Minibinder variants against UPF0336 protein BN10_840012

The target is UPF0336 protein BN10_840012, or possibly one domain of it.

Target sequence: MAVNTEFVGRIYPPSGPYAVSAEDIAAFAAAVGATDPVHTDVEAARAAGYADVIAPPTMAVIWEQRSSRAYVADPEAGIDYSRVVHGEESFAHHRPIVAGDELTATTRVDAIRQAGGHSMITVVTDLADAGGAPVCTASSTIVVRGGE

Starting binder sequence: MLEVRIFFFDENTTLEDVKNDPEFKGYVVIPARKIKGLDFKKIPAEAKKEMSEKGINPYALADVKSFVNLGGFKGSAVYVLIRKTED

In silico complex, binder last:
């Protein structure tokens, strides 16, 4: 099975909107050990300059994974997950994700590079608010090892 | 804009290798295994100084260790690279 390079440039239909609740933020913060009161205490978040409690910076992975599933689960994409190694995960926050946000996620296959029998895939998911303004761009780079 | 990048380098990659790479100029570089929750006292002192000088809120590191421990992130030297730029 080979990674299908014709997927480069593919843009998937938007997914969501995903409602971001203070309860979900608190649950994620507890699960990852994020103890800063800006994640759970509205008064602390407002004193720090935020409108409401804010998501920890890696929480965007939840919506990234939901949106990118259309690509990564597509049998025509040719991804053998037994051979996947992660190279990078990145989050670029134009602003913090805040309780009350409604996020729309749009995934695109940004690049597929092949060298030495391995494929390096960069998948980008853009999270936008209800008005269409960018909130966070999540990027995942994975290596699919060859051997076949 | 706040950038949080988590790299899964070759297991022999050192902090100096990453800090000296010109591609990562301007980033604060933190070994992921030295990050312990949101407790500001546990971020390395040099990294705290750089973050303060660059106006970076330490909450940006809050969850990196637990995120790395989610499945599929094995056998790599993990570094967190963080930068704040003007929008």
């Amino acid at each position: 099975m080979a990674v299908n390079t014709e997927f480069v440039g593919r843009i998937y239909p938007p997914s969501g909107p995903y409602a971001v609740s203070a309860e979900d933020i608190a649950a994620f913060a507890a699960a990852v050990g994020a103890t800063d009161p800006v994640h759970t205490d509205v008064e602390a978040a407002r004193a720090a300059g935020y409108a409401d409690v804010i998501a920890p910076p890696t929480m965007a992975v939840i919506w990234e994974q939901r949106s990118s599933r259309a690509y990564v689960a597509d049998p025509e994409a040719g991804i053998d997950y037994s051979r996947v190694v992660h190279g990078e995960e990145s989050f670029a926050h134009h602003r913090p994700i805040v309780a009350g946000d409604e996020l729309t996620a749009t995934t695109r296959v940004d690049a597929i590079r092949q060298a030495g029998g391995h494929s390096m895939i960069t998948v980008v998911t853009d999270l936008a608010d209800a008005g269409g303004a960018p909130v966070c761009t999540a990027s995942s780079t994975i290596v699919v090892r060859g051997g076949e | 804009m706040l950038e949080v990048r988590i790299f899964f380098f070759d297991e022999n990659t050192t902090l100096e290798d990453v800090k000296n790479d010109p591609e990562f100029k301007g980033y604060v570089v933190i070994p992921a295994r030295k990050i312990k929750g949101l407790d500001f006292k546990k971020i390395p002192a040099e990294a705290k100084k750089e973050m303060s000088e660059k106006g970076i809120n330490p909450y940006a590191l809050a969850d990196v260790k637990s995120f790395v421990n989610l499945g599929g992130f094995k056998g790599s030297a993990v570094y967190v690279l963080i930068r704040k730029t003007e929008d």

All structures and binding outcomes here are computed, and none has been checked by experiment.

Trial 1 makes Phe67Leu in the starting binder. Phe67, in the third helix, rests against target Val61, Glu89 and Phe91. The predicted binding call is a loss, so the start remains the running best. The variant cannot be placed reliably on the target. Leucine is smaller than phenylalanine and may cover too little of this patch, at least with the starting interface around it.

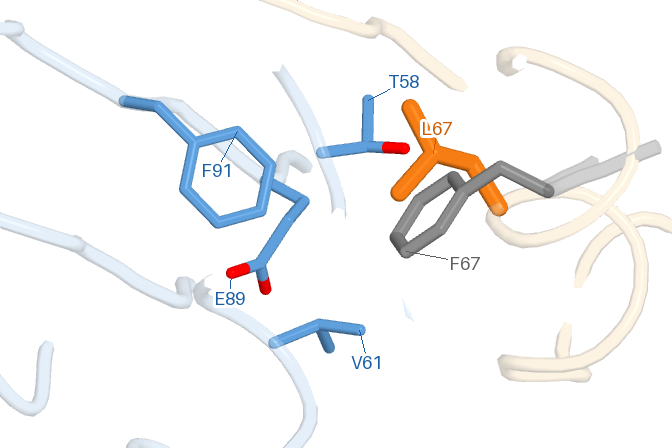
Phe67Leu, with the old side chain gray, the new one orange, and target Thr58, Val61, Glu89 and Phe91 blue. The close-ups each come from a single predicted structure, whose polar contacts are dashed; the text counts only contacts that most of the models share.

Trial 2 combines Arg5Lys and Phe67Met. Arg5, on the binder's first strand, forms a salt bridge with target Glu88 and touches Ser90, while Phe67 covers the patch around target Val61. For this variant, predicted binding deteriorates sharply, and both edits are dropped. No dependable pose emerges. Lysine's shorter reach or methionine's flexibility could be responsible.

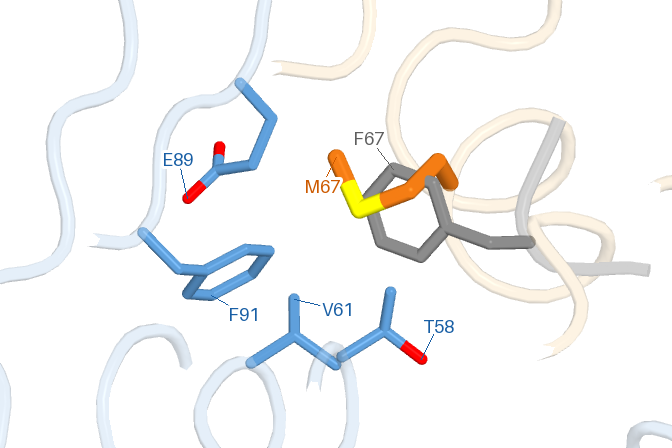
Phe67Met beside target Thr58, Val61, Glu89 and Phe91.

Trial 3 pairs Ile6Met with Phe73Tyr. Binder Ile6 shares a backbone hydrogen bond with target Glu89, and Phe73, in a loop, grazes target His86. The computed outcome for target engagement is a large loss, and neither edit is kept. The modelled complex is too uncertain to show whether the unbranched methionine or the added hydroxyl matters more.

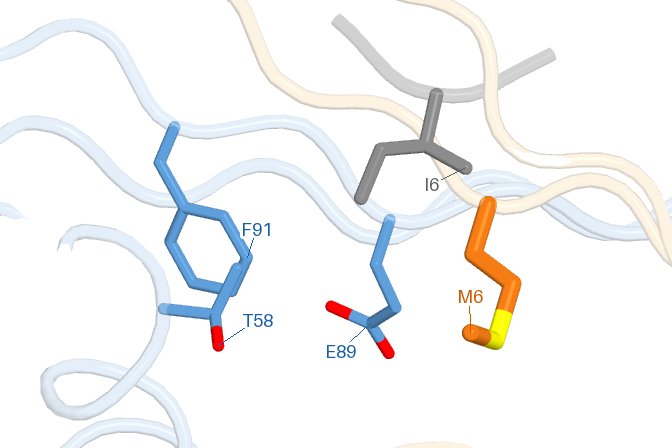
Ile6Met near target Thr58, Glu89 and Phe91.

Trial 4 looks at Val4Ile and Phe8Gln on the first strand. Val4 pairs its backbone with target Phe91, while Phe8 pairs with target Gly87 and lies against it and His86. Predicted call: greatly enhanced binding. This becomes the running best. Both backbone bonds survive, Ile4 reaches target Pro57, and Gln8 still touches Gly87. Binder Tyr59 also gains contact with target His39 and Pro56 and a hydrogen bond to the Ala55 backbone. Isoleucine's extra carbon may help seat the binder, though the two edits cannot be separated.

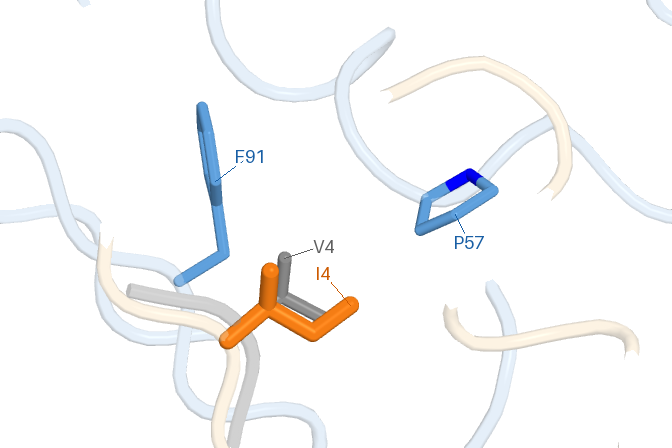
Val4Ile with target Pro57 and Phe91.

Trial 5 makes Ile6Leu, at the position paired with target Glu89. Against the target, the edit is predicted to be unfavorable, and Ile6 stays. Leu6 keeps the backbone bond, but binder Tyr59 loses target Ala55 and Pro56, and binder Asp63 loses target Pro57. Isoleucine branches close to the backbone, which suits a strand and may help hold the wider interface in position.

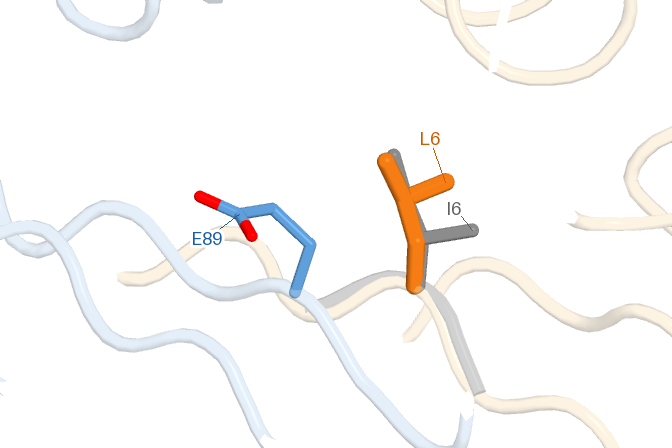
Ile6Leu next to target Glu89.

Trial 6 combines Ile30Val in the second strand with Ser52Glu in the second helix. Neither original residue has lasting contact with the target. The modelled effect on binding is to weaken it, so both are discarded. The new residues also stay off the target. Binder Asn57 gains a hydrogen bond to target Asp36, while Tyr59 loses target His39, Ile54 and Ala55. Direct contacts do not explain this shift.

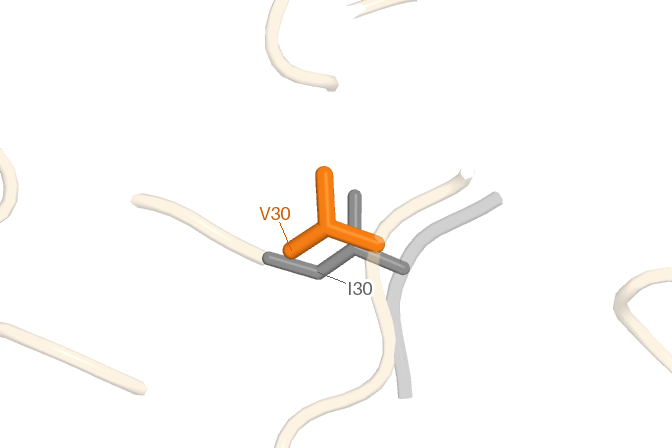
Ile30Val, with no target residue close enough to draw.

Trial 7 makes Tyr59Arg and Asp63Leu in the third helix. Tyr59 lies against target His39, Ile54, Pro56 and Pro57 and bonds to the Ala55 backbone. Asp63 touches target Val32, Pro56 and Pro57 and hydrogen bonds to Thr58. The predicted binding call is a large loss, and the running best stands. Arg59 forms a salt bridge with target Asp36, and Leu63 meets target Ala34 and Pro56. These contacts seem a poor exchange for the broad aromatic packing and the hydrogen bonds.

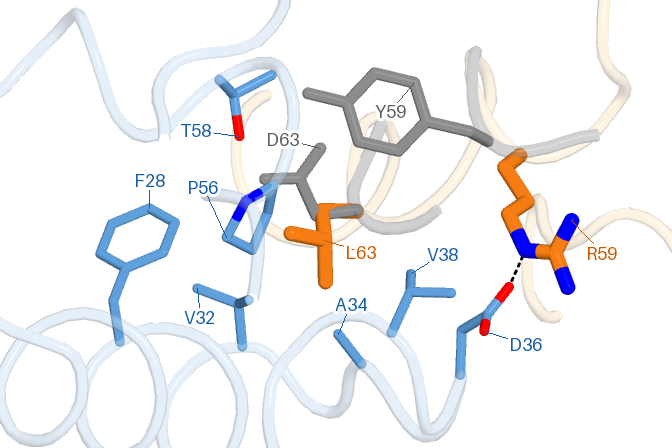
Asp63Leu and Tyr59Arg among target residues including Val32, Ala34, Asp36, Pro56 and Thr58.

Trial 8 pairs Ile6Tyr with Asp63Met, replacing residues bonded to target Glu89 and Thr58, respectively. For this variant, binding is expected to deteriorate greatly, and neither edit is retained. There is no trustworthy pose to inspect. Both replacements are larger, so crowding is plausible at either site.

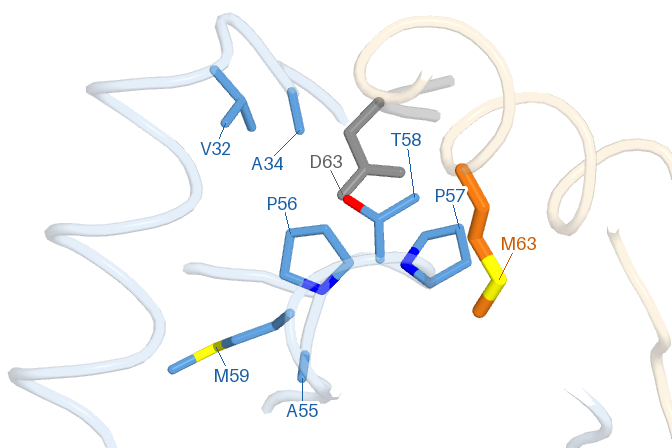
Asp63Met, with the variant laid onto the earlier design's pose, near target Val32, Pro56, Pro57 and Thr58.

Trial 9 combines Ala62Tyr and Phe73Tyr. Ala62, in the third helix, sits against target Pro57, and Phe73 now contacts target His86, Glu88 and Glu89. The computed outcome for engagement is a large loss, leaving the running best unchanged. Tyr62 only brushes target Val32, Gly33 and Thr35, and Tyr73 retains just His86. Binder Met1 gains target His93, but Tyr59 loses target His39, Ile54 and Ala55. A ring in place of the small alanine may displace the helix, although Tyr73 could also contribute.

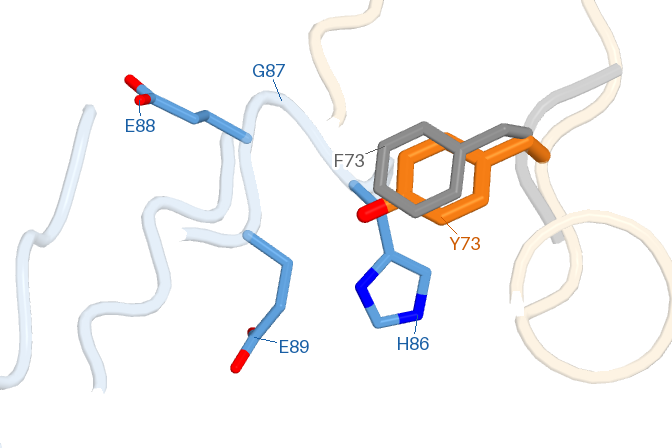
Phe73Tyr alongside target His86, Gly87, Glu88 and Glu89.

Trial 10 looks at Asp63Trp with Phe73Tyr. Asp63 bonds to target Thr58, and Phe73 lies along the target strand bearing His86. Predicted call: greatly reduced binding. Both edits are dropped. The binder's placement is unresolved, though tryptophan could easily be too bulky for the space beside Thr58.

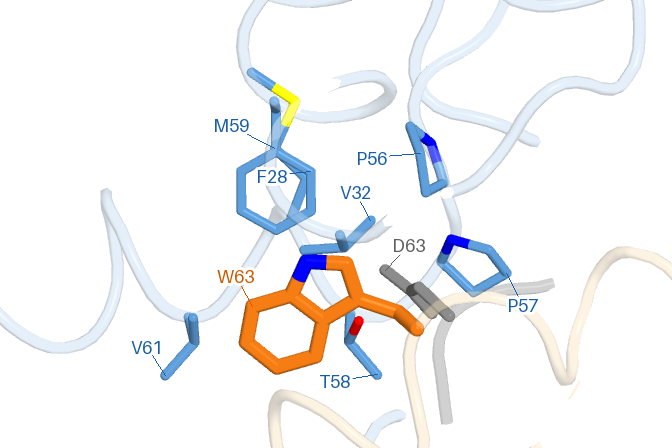
Asp63Trp amid target residues including Phe28, Val32, Pro57 and Thr58.

Trial 11 makes Arg5Leu and Phe73Leu. Both original residues meet target Glu88, Arg5 through its charge and Phe73 through packing. The pair is predicted to be strongly unfavorable and is not kept. Leu5 touches target Ser90 but cannot form the salt bridge, and Leu73 touches only target Gly87. Binder Gln8 and Tyr59 lose packing, while Asn57 gains a bond to target Asp36. Releasing Glu88 from both sides probably loosens the interface.

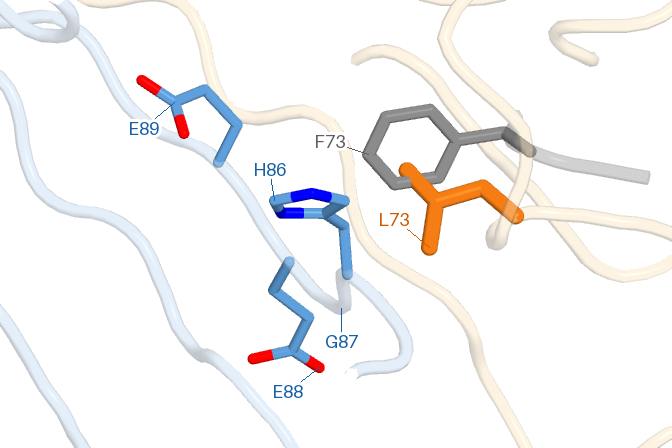
Phe73Leu with target His86, Gly87, Glu88 and Glu89.

Trial 12 makes the loop edits Leu38Glu and Gly72Ser. Leu38 rests on target Gly33, whereas Gly72 has no persistent partner. The modelled effect is to weaken binding, and the running best holds. Glu38 leaves the target, Ser72 just grazes target His86, and binder Tyr59 again loses target His39, Ile54 and Ala55. A charged side chain may suit the surface at Gly33 less well than leucine does.

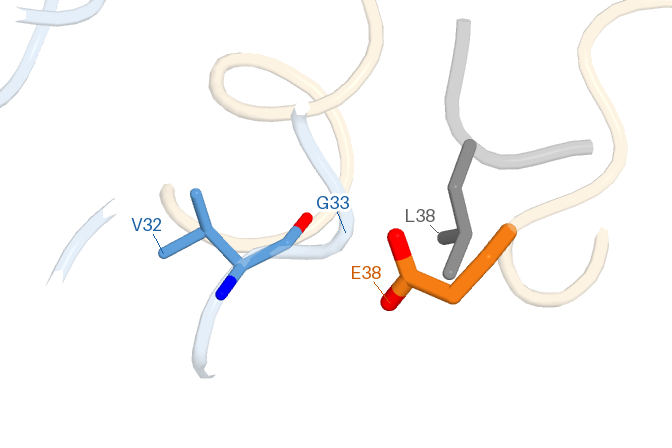
Leu38Glu near target Val32 and Gly33.

Trial 13 combines Phe7Leu, on the first strand, with Phe73Ser. Both rings touch target Glu88, and Phe73 also covers His86 and Glu89. The predicted binding call is a large loss, so neither edit goes forward. Leu7 still meets Glu88, but Ser73 has no stable contact. The binder also loses the Arg5 salt bridge and Gln8's backbone bond to target Gly87. Removing the ring at 73 may let this end of the strand pairing fray.

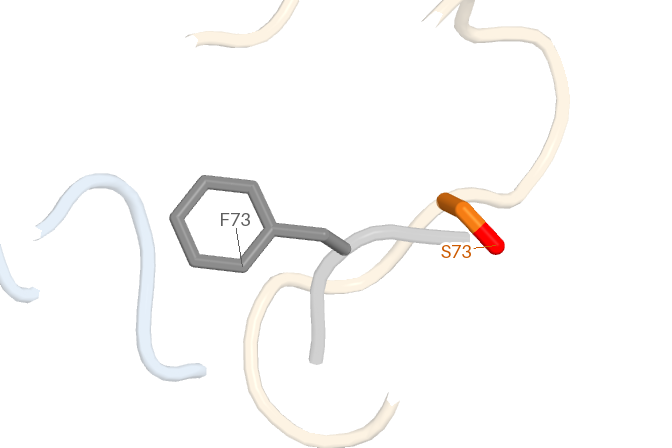
Phe73Ser, with the old binder laid onto the new pose and no target residue near enough to draw.

Trial 14 pairs Asp63Ala with Gly72Phe. Asp63 bonds to both the backbone and side chain of target Thr58, while Gly72 holds no steady contact. For this variant, predicted binding improves, and it becomes the running best. Ala63 only skims target Pro57 and Thr58, and Phe72 settles against target Val61 and His86. Binder Ser66 now bonds to Thr58, Asn57 bonds to target Tyr50, and Ala62 meets target Ala34, while Gln8 and Tyr59 shed some contacts. The new ring and the replacement bond to Thr58 may together outweigh the loss of aspartate.

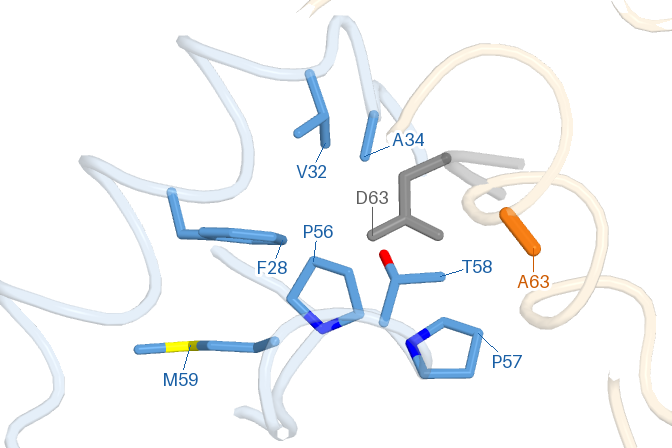
Asp63Ala among target residues including Val32, Pro56, Pro57 and Thr58.

Trial 15 makes Pro44Leu in the second helix, where the proline has no regular target contact. The computed outcome for engagement is an improvement, and the edit joins the running best. Leu44 also stays clear of the target. Binder Met1 gains target His93, and Ala62 loses target Ala34. These contacts explain little, but leucine restores a backbone amide hydrogen and may steady the helix.

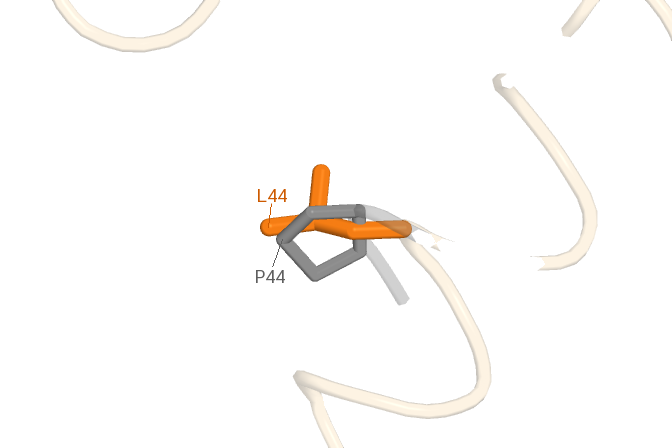
Pro44Leu, with no target residue within drawing range.

Trial 16 looks at Phe24Tyr and Ser76Gly, both at loop positions without lasting target contact. Predicted call: essentially unchanged binding. The running best stays as it is. Neither new residue engages the target, which probably accounts for the tolerance, although binder Phe73 slips off target Glu88.

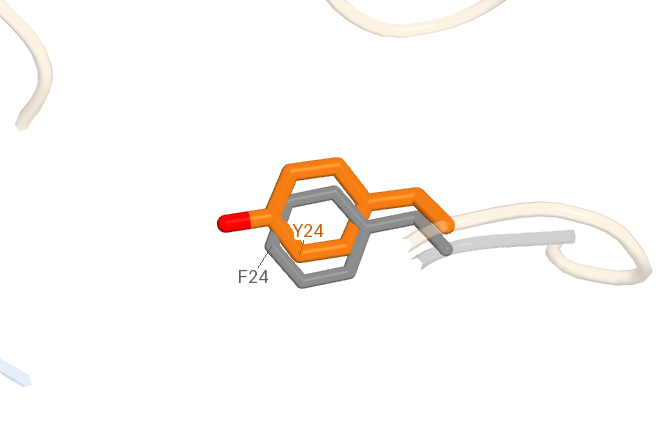
Phe24Tyr, with no target residue near enough to show.

Trial 17 combines Leu2Thr and Ile6Asn on the first strand. Leu2 pairs its backbone with target His93, while Ile6 pairs with target Glu89 and now also touches Phe91. The combination is predicted to be strongly unfavorable and is set aside. Both backbone bonds persist. Asn6 adds a hydrogen bond and packing with Glu89 but gives up Phe91, and binder Ala62 loses target Pro56. The polar contact may not repay the lost hydrophobic packing, though Thr2 could share the blame.

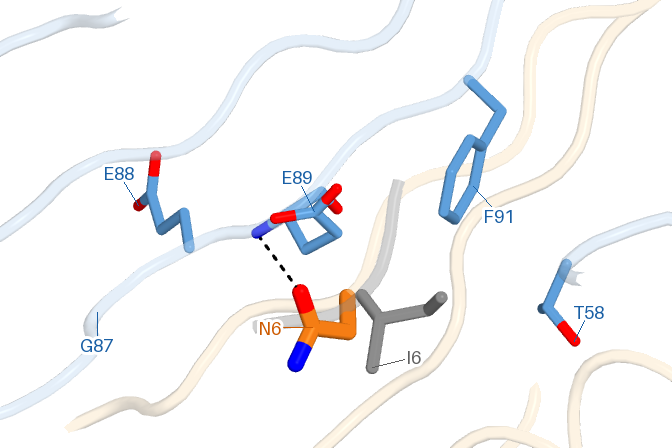
Ile6Asn beside target Thr58, Gly87, Glu88, Glu89 and Phe91.

Trial 18 pairs Phe7Ile with Phe67Leu. Phe7 touches target Glu88, and Phe67 contacts target Thr58, Val61, Glu89 and Phe91. The modelled effect on binding is to strengthen it, and both edits enter the running best. Ile7 keeps Glu88, and Leu67 keeps all but Val61. Binder Arg5 and Gln8 gain packing against target Glu88 and Gly87, while binder Asn69 loses packing against target Val32. Since Phe67Leu alone is unfavorable in trial 1, either the strand-favoring Ile7 offsets its cost or the altered surroundings, with Phe72 now covering Val61, accommodate leucine.

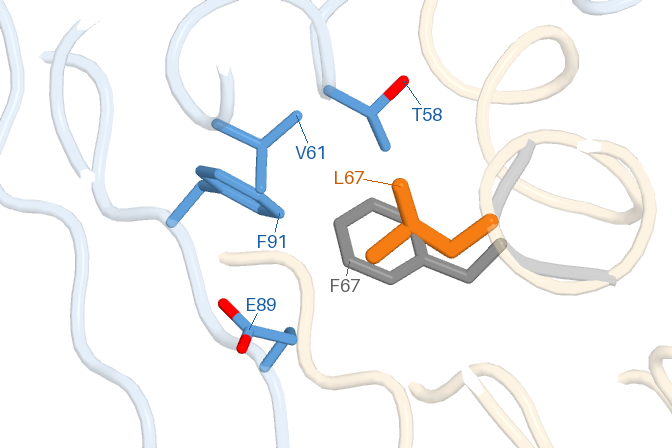
Phe67Leu with target Thr58, Val61, Glu89 and Phe91.

The trial 18 variant is the best overall, ranking far above the start with a confidently predicted interface. It carries Val4Ile, Phe7Ile, Phe8Gln, Pro44Leu, Asp63Ala, Phe67Leu and Gly72Phe.

Final binder sequence: MLEIRIIQFDENTTLEDVKNDPEFKGYVVIPARKIKGLDFKKILAEAKKEMSEKGINPYALAAVKSLVNLGFFKGSAVYVLIRKTED

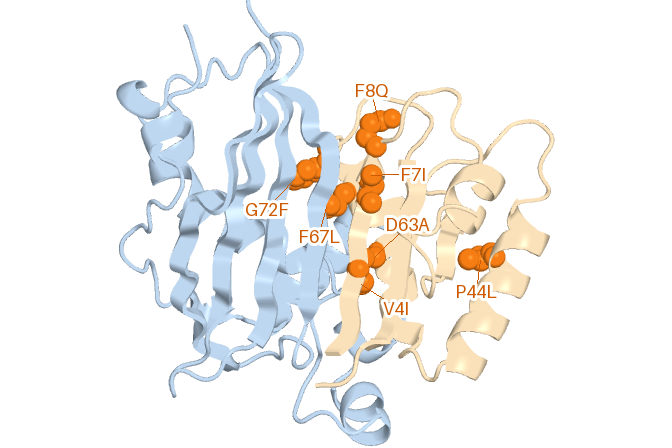
The whole final complex, with the target pale blue, the binder pale orange and side chains that differ from the start as orange spheres.

The predictions favor a binder strand whose positions 2, 4, 6 and 8 pair with the backbone of target His93, Phe91, Glu89 and Gly87. Isoleucine is preferred at 6, where even leucine falls short. The best design also has isoleucine at 4 and 7, glutamine at 8, and arginine at 5 to meet target Glu88.

On the third helix, they favor tyrosine at 59 against target His39, Ile54 and Pro57, small residues at 62 and 63, and a hydrogen bond partner for target Thr58, such as Ser66. Hydrophobic residues at 67 and 70 cover target Phe91, Phe28 and Val32, and phenylalanines at 72 and 73 extend the packing over target His86 and Glu89. Away from the interface, leucine outranks proline at 44.

Most of these preferences come from paired edits, so individual contributions remain uncertain. Within that limit, the predictions argue against bulky side chains at 62 or 63, replacing Ile6 or Phe73, giving up Arg5, and trading Tyr59's broad packing for a salt bridge.